Designing a minibinder against ribosomal protein uS8m

An arginine on one of the target's strands places a positive charge amid a site built from strands, a helical face and loops. The target is uS8m from Schizosaccharomyces, a protein of the small subunit of the mitochondrial ribosome. We follow a ranked series of variants of a 77-residue minibinder, comparing each with the running best. All structures and effects on binding here come from computed models, and none is measured.

Target sequence: MQLHYVFSHLQNSFRARKSLASVPNCNSVLELCAVLYHQGFLSSIQRGDIHGPDALPTITTRQNVATRRLWLGLKYFEGKPVLHYIRAVSKPSRKVNLTPSELLQFAKGRKVSFVNGLEPAEVGIVETKHGIMSIDDAIKNNLGGNVICRVK

Starting binder sequence: GPSLSLSDLSAERLRILAEAVARIPANGSLIVELRDPETRRRYFVDVLAFRLDDDPRSRRFRIIVLFPDGRLLEYEQ

The predicted pose of the binder on its target:
Amino acid sequence: MQLHYVFSHLQNSFRARKSLASVPNCNSVLELCAVLYHQGFLSSIQRGDIHGPDALPTITTRQNVATRRLWLGLKYFEGKPVLHYIRAVSKPSRKVNLTPSELLQFAKGRKVSFVNGLEPAEVGIVETKHGIMSIDDAIKNNLGGNVICRVK
Amino acid sequence: GPSLSLSDLSAERLRILAEAVARIPANGSLIVELRDPETRRRYFVDVLAFRLDDDPRSRRFRIIVLFPDGRLLEYEQ
């Protein structure tokens, strides 16, 4: 699964104090990274190849798409990673699909569907029919979905 | 597809693009999330910066914004 690889890779990259991390160039990964960026965990999202972000402006085409990667700028504050952890909530063997009202309770810290609710300052990320977004955004739009991960 | 001009974009999208351009690396790119003003759906654009001067510290850029439908926005800053 592309997203579970991304969770582990990001944690490892932050722990190693890297300035950049590469991830697969696919739509679901891009949507997840966009949420992480807007929540303040990433400084940038760029396209590039296996060696790094583009050194010259490069358009992704059908001919070069297989070589393209996403490159994430990693944020640090006072020498410490801004992202402390990213943990899967749903697994292939067990999906955690919550209604909008269940997402609200989960965001308030209540246990739902055998999963502990979000802790203070923790961000939940959910896959909805309108794409991957923060649980707060899903609640605001009255959307439920598959809870992907929790991030702090 | 046909090109876009800055006047075709909402103020919100122009502001988001301006913020991205302010932080883009010279001869680099950023992926920027925009929102369709009619449908409210999110979409991503590639913002590309081509340095116009030989000075590597110059921020005189030709900016190209690639939209998912194949349209382009191009301008200088």

The starting binder meets the target mainly through its strands. On the first, Ile31 makes a backbone hydrogen bond with target Ile45, and Glu33 reaches target His38. On the second, Phe44 lies against the target's helix, Asp46 pairs with that arginine, Arg47, and Leu48 and Phe50 rest on target Pro57.

Round one makes the substitution D46H, and predicted affinity decreases sharply. Binder Asp46 lies against target Arg47 and forms a salt bridge with it, whereas the histidine variant has no reliable placement. A mostly neutral ring is probably a poor replacement for a carboxylate facing an arginine.

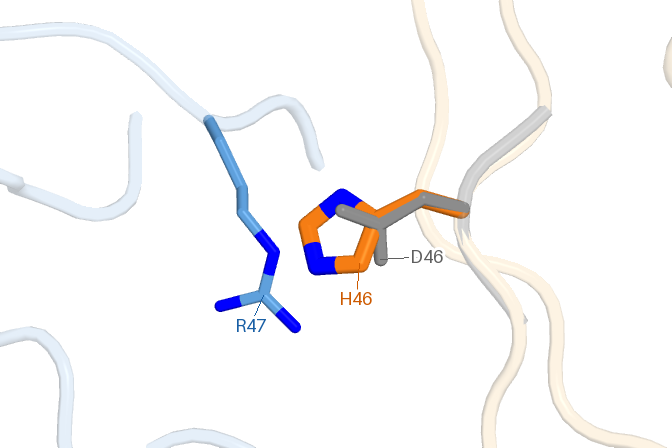
D46H is overlaid on the earlier pose beside target Arg47, with the old side chain gray, the new one orange and target residues blue. Throughout, dashed lines are the polar contacts of just the one model drawn; a bond that most other predictions lack is treated as absent in the text.

Round two combines E33A and F44Y, which is expected to hurt. Alanine cannot keep binder Glu33's hydrogen bond to target His38, and tyrosine adds a hydroxyl where binder Phe44 fits against target Leu30, Glu31 and Ala34. Either could be responsible, and the new complex is too uncertain to show the resulting contacts.

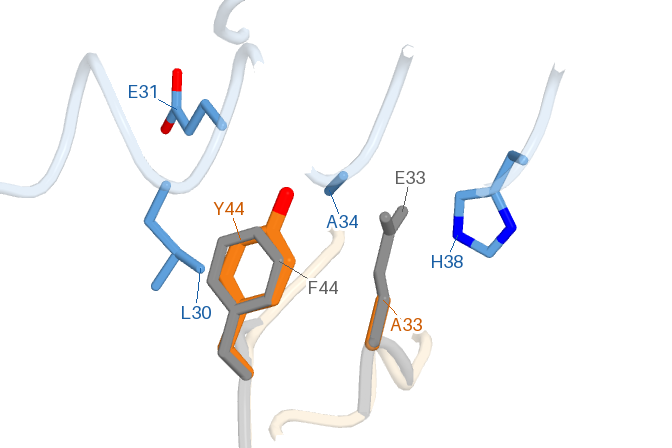
E33A and F44Y are overlaid on the earlier pose near target Leu30, Glu31, Ala34 and His38.

In round three, D46Q is predicted to be deleterious. Glutamine can form hydrogen bonds, but not the salt bridge to target Arg47, and no dependable pose emerges. Together with the histidine result, this suggests that polarity alone is not enough here.

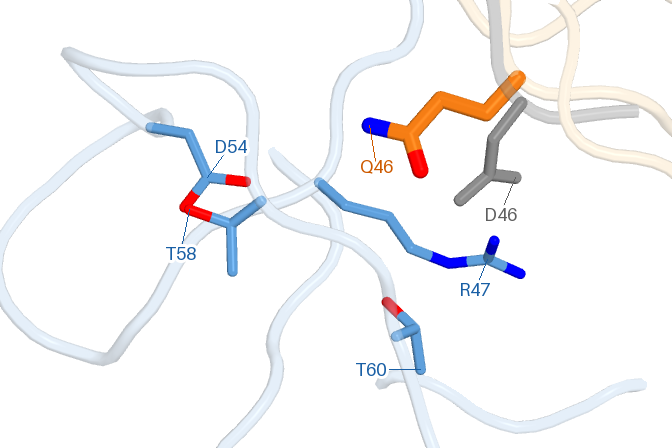
D46Q is shown with target Arg47, Asp54, Thr58 and Thr60.

With R41L and F50R in round four, predicted affinity decreases greatly. Binder Arg41 only grazes target His130, while binder Phe50 rests on target Pro57. Trading a ring on proline for a charged side chain is a plausible cost, but the substitutions are not separated and the variant's placement is uncertain.

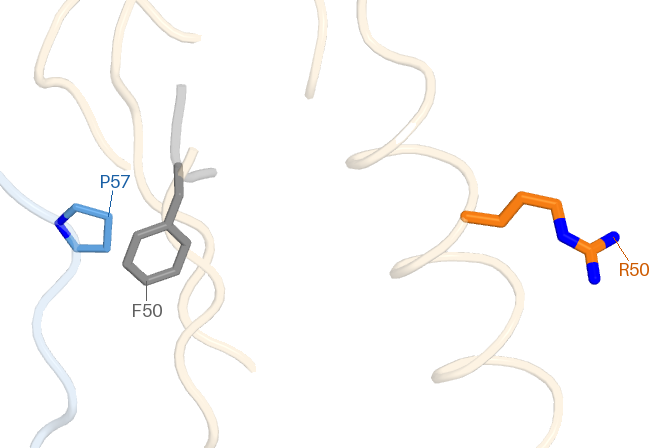
F50R is superimposed on the earlier pose next to target Pro57.

Round five pairs E33Q with R42Q and is expected to hurt. In the running best, Glu33 hydrogen-bonds to target His38, and Arg42, on the second strand, to the backbone of target Ile132. The glutamines remove both charges and shorten the reach at position 42. That may disturb either bond, though there is no trustworthy pose to check.

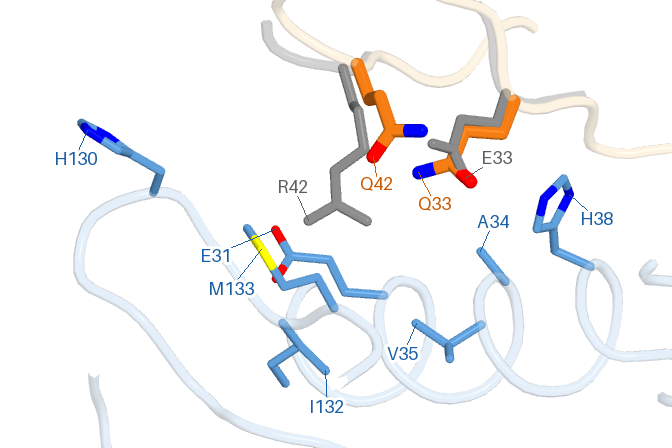
E33Q and R42Q appear among target residues including Glu31, His38 and Ile132.

R42I alone, in round six, decreases predicted affinity. The complex is poorly defined, but an isoleucine side chain cannot donate a hydrogen bond to the backbone of target Ile132, which offers a likely reason.

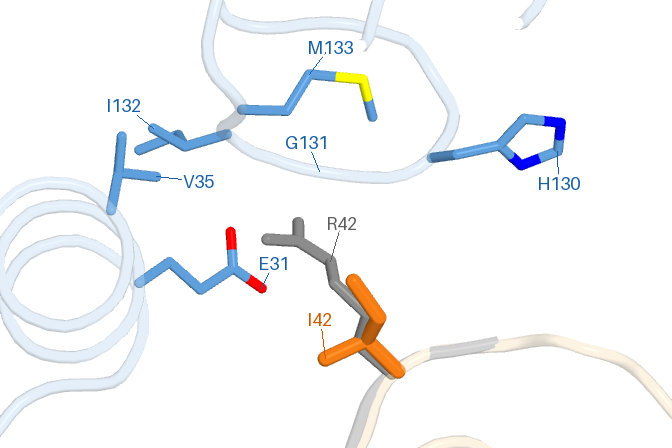
R42I is overlaid on the earlier pose near target Glu31, Val35 and His130 through Met133.

Round seven tries N27D, and it is predicted to be deleterious. Binder Asn27, on the first strand, touches Leu56 in a target loop. A charge beside that hydrophobic side chain may be unfavorable, although the variant cannot be placed with confidence.

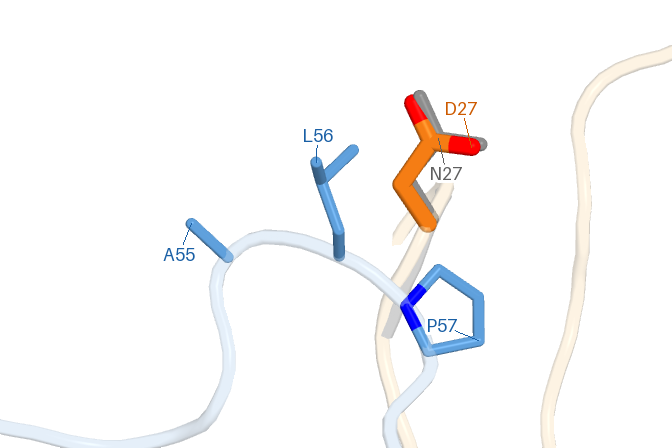
N27D is set on the earlier pose beside target Ala55, Leu56 and Pro57.

In round eight, N27W is also expected to hurt. Tryptophan might seem a natural partner for target Leu56, yet no convincing pose results. Since both charge and bulk fare worse, the position perhaps suits a small, neutral side chain.

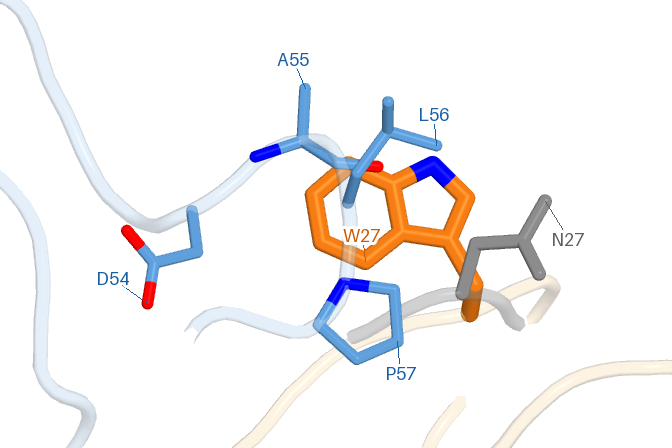
N27W is overlaid on the earlier pose with target Asp54 through Pro57.

Round nine brings L30Q and L72T, and predicted affinity increases greatly. Binder Leu30, on the first strand, only brushes target Ser44, Ile45 and Gln46. Gln30 settles against Ser44 and hydrogen-bonds to the backbone of Ile45, something a leucine side chain cannot do. Meanwhile, binder Arg23 loses its hydrogen bond to target Tyr37. Position 72, on the binder's fourth strand, has no consistent target contact before or after, so glutamine is the more visible explanation, though its share is not isolated. Both substitutions enter the running best.

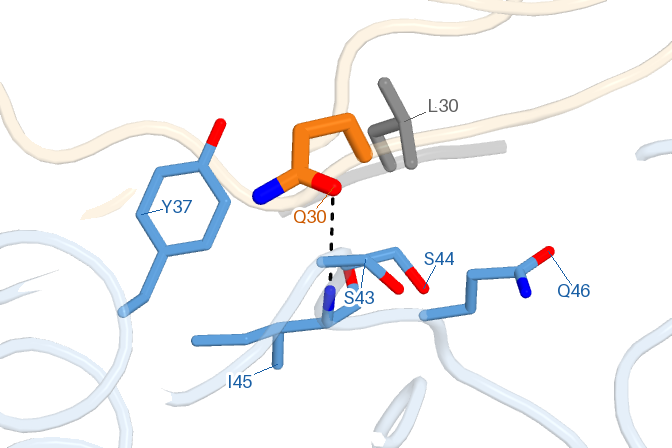
L30Q is shown with target Tyr37 and Ser43 through Gln46.

Round ten adds I31E and L48F, a pair predicted to be strongly deleterious. Binder Ile31 nestles against target Leu30, Ile45 and Arg47, while binder Leu48 touches target Pro57. The variant has no reliable pose. Burying a carboxylate in isoleucine's place could be costly, but this round alone cannot apportion the loss.

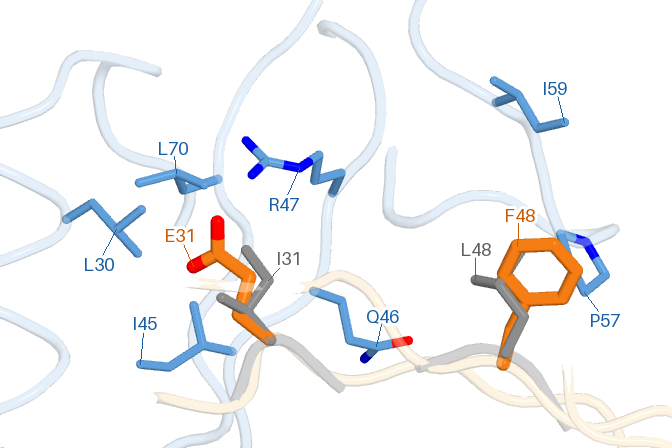
I31E and L48F are overlaid on the earlier pose amid target residues including Leu30, Ile45, Arg47 and Pro57.

With R42S in round eleven, predicted affinity decreases steeply. In the running best, Arg42 now lies against target Glu31 and forms a salt bridge with it, besides bonding to the backbone of target Ile132. Serine keeps none of these contacts, presumably because it lacks both length and charge.

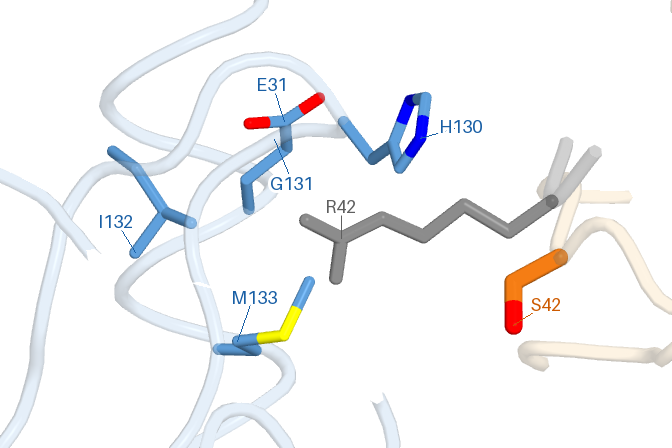
R42S appears with target Glu31 and His130 through Met133.

Round twelve, D46Y with L66I, is expected to hurt badly. Tyrosine gives up the salt bridge to target Arg47, and isoleucine reshapes the third-strand side chain that touches target Ile59. The new contacts are uncertain. Lost charge fits every replacement of binder Asp46, though L66I may contribute.

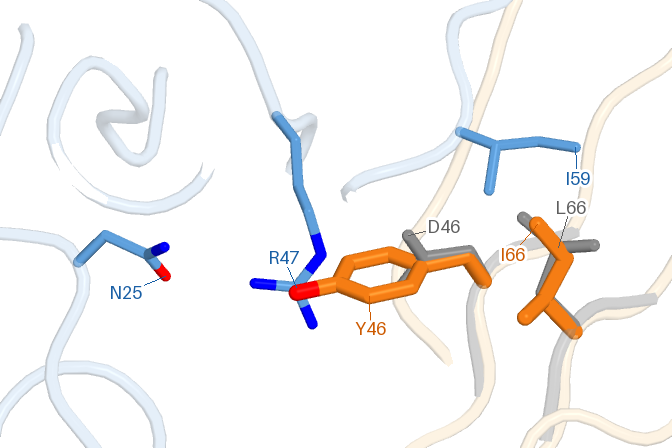
D46Y and L66I are superimposed on the earlier pose with target Asn25, Arg47 and Ile59.

In round thirteen, F44M is predicted to be highly deleterious, and no well-defined complex emerges. Methionine is hydrophobic but flexible, so target Leu30, Glu31 and Ala34 may prefer the flat, rigid surface of the binder's phenylalanine.

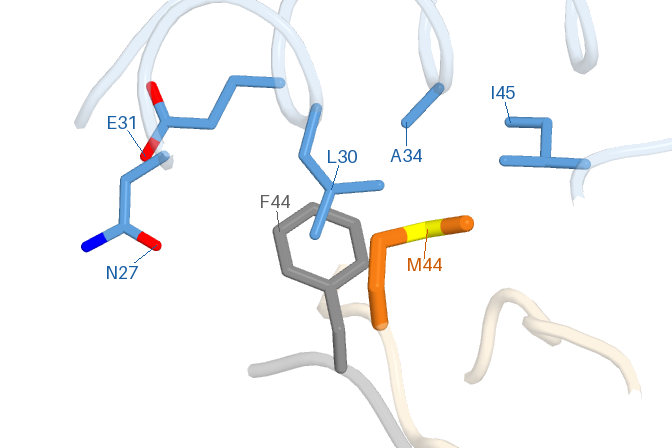
F44M is shown with target Asn27, Leu30, Glu31, Ala34 and Ile45.

Round fourteen makes A49K, which is expected to help. Neither alanine nor lysine at this second-strand position holds a contact with the target. Elsewhere, binder Ser29 gains a hydrogen bond to target Gln46, so the effect may be indirect, but the contacts do not explain how. Lys49 joins the running best.

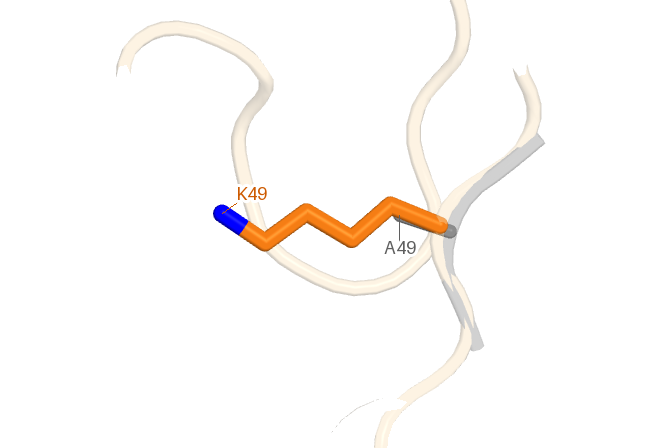
A49K is shown with no target residue near enough to draw.

Round fifteen tries E33R, and predicted affinity decreases. Binder Glu33 at this stage only skims target Ala34 and His38, whereas arginine rests against His38. However, binder Ser29 loses its bond to target Gln46, and binder Arg42 switches its salt bridge from target Glu31 to Asp137. Those shifts may outweigh the local gain.

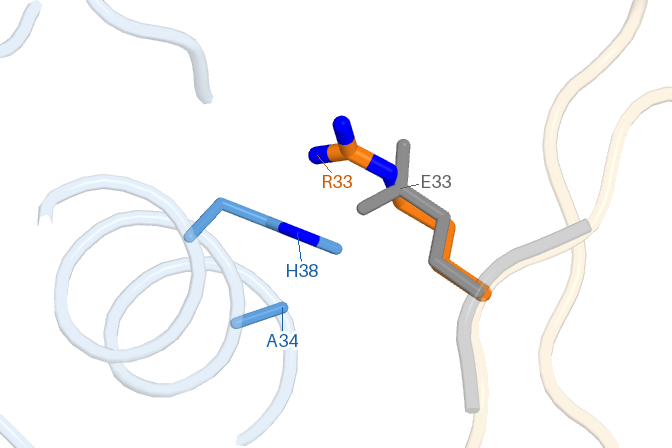
E33R appears beside target Ala34 and His38.

S29Q, in round sixteen, is predicted to be strongly deleterious. Binder Ser29, on the first strand, hydrogen-bonds to target Gln46. Glutamine instead lies against Gln46 and bonds to target Asp54 and the backbone of target Arg47. These reasonable-looking contacts do not explain the loss, a reminder that added hydrogen bonds need not improve a design.

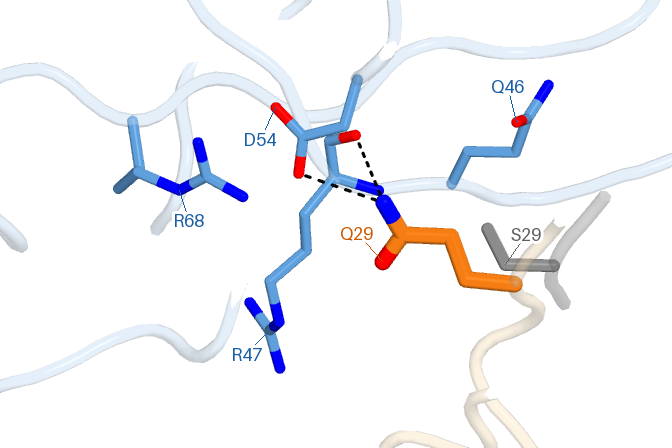
S29Q is shown with target Gln46, Arg47, Asp54 and Arg68.

Round seventeen tests L48F alone, and it is predicted to be beneficial. Where binder Leu48 touches only target Pro57, phenylalanine spreads across Asp54, Leu56 and Pro57, and its broad ring probably covers this loop better. Binder Leu66 gains contact with target Pro57 and Thr58, while binder Asp46 loses its packing against target Arg47 but keeps the salt bridge. Phe48 is retained. This points to I31E as the likely problem in round ten, although that variant also lacks Lys49.

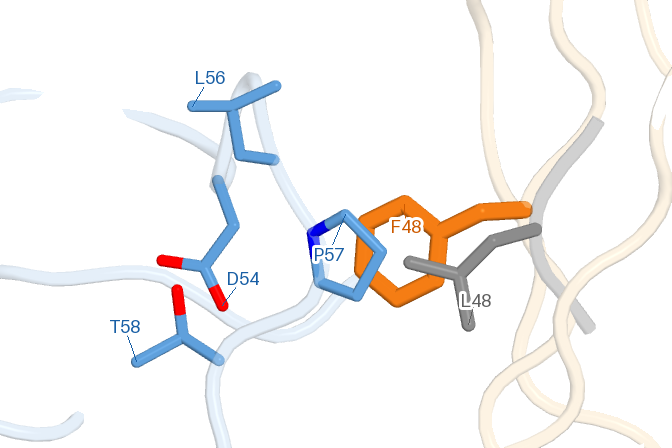
L48F appears with target Asp54, Leu56, Pro57 and Thr58.

The best design overall carries L30Q, L48F, A49K and L72T. Its interface is confidently modelled, and its predicted binding is far better than that of the start.

Final binder sequence: GPSLSLSDLSAERLRILAEAVARIPANGSQIVELRDPETRRRYFVDVFKFRLDDDPRSRRFRIIVLFPDGRTLEYEQ

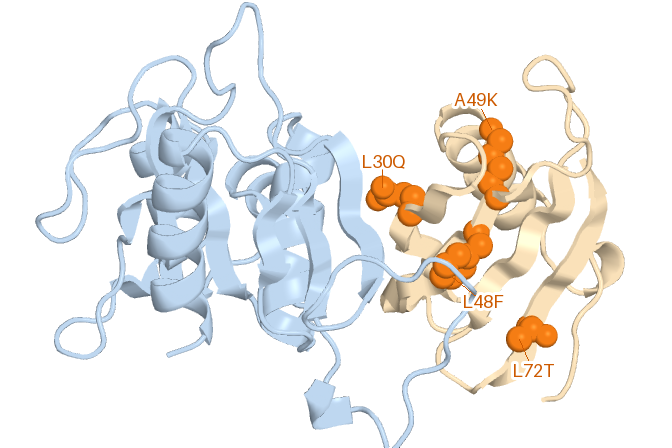
The final complex shows the target in pale blue and the binder in pale orange, with side chains that differ from the start as orange spheres.

So what does this target want? Along its strand, the predictions favor a paired binder strand, with hydrophobic Ile31 against target Leu30 and Ile45, an amide at position 30 reaching the Ile45 backbone, and a small serine at 29 for target Gln46. They favor complementary charges too: binder Asp46 for target Arg47, and the long binder Arg42 for target Glu31 and the Ile132 backbone. Glutamate remains the preferred choice at binder position 33, facing target His38.

For packing, the predictions favor binder Phe44 on the target's helix, with binder Phe48, Phe50, Ile64 and Leu66 covering the loop around target Pro57. They argue against removing the binder's charges at 42 or 46, replacing the ring at 44, lengthening 29, or putting an acid or a large ring at 27. More tentatively, they discourage charged side chains at the hydrophobic positions 31 and 50.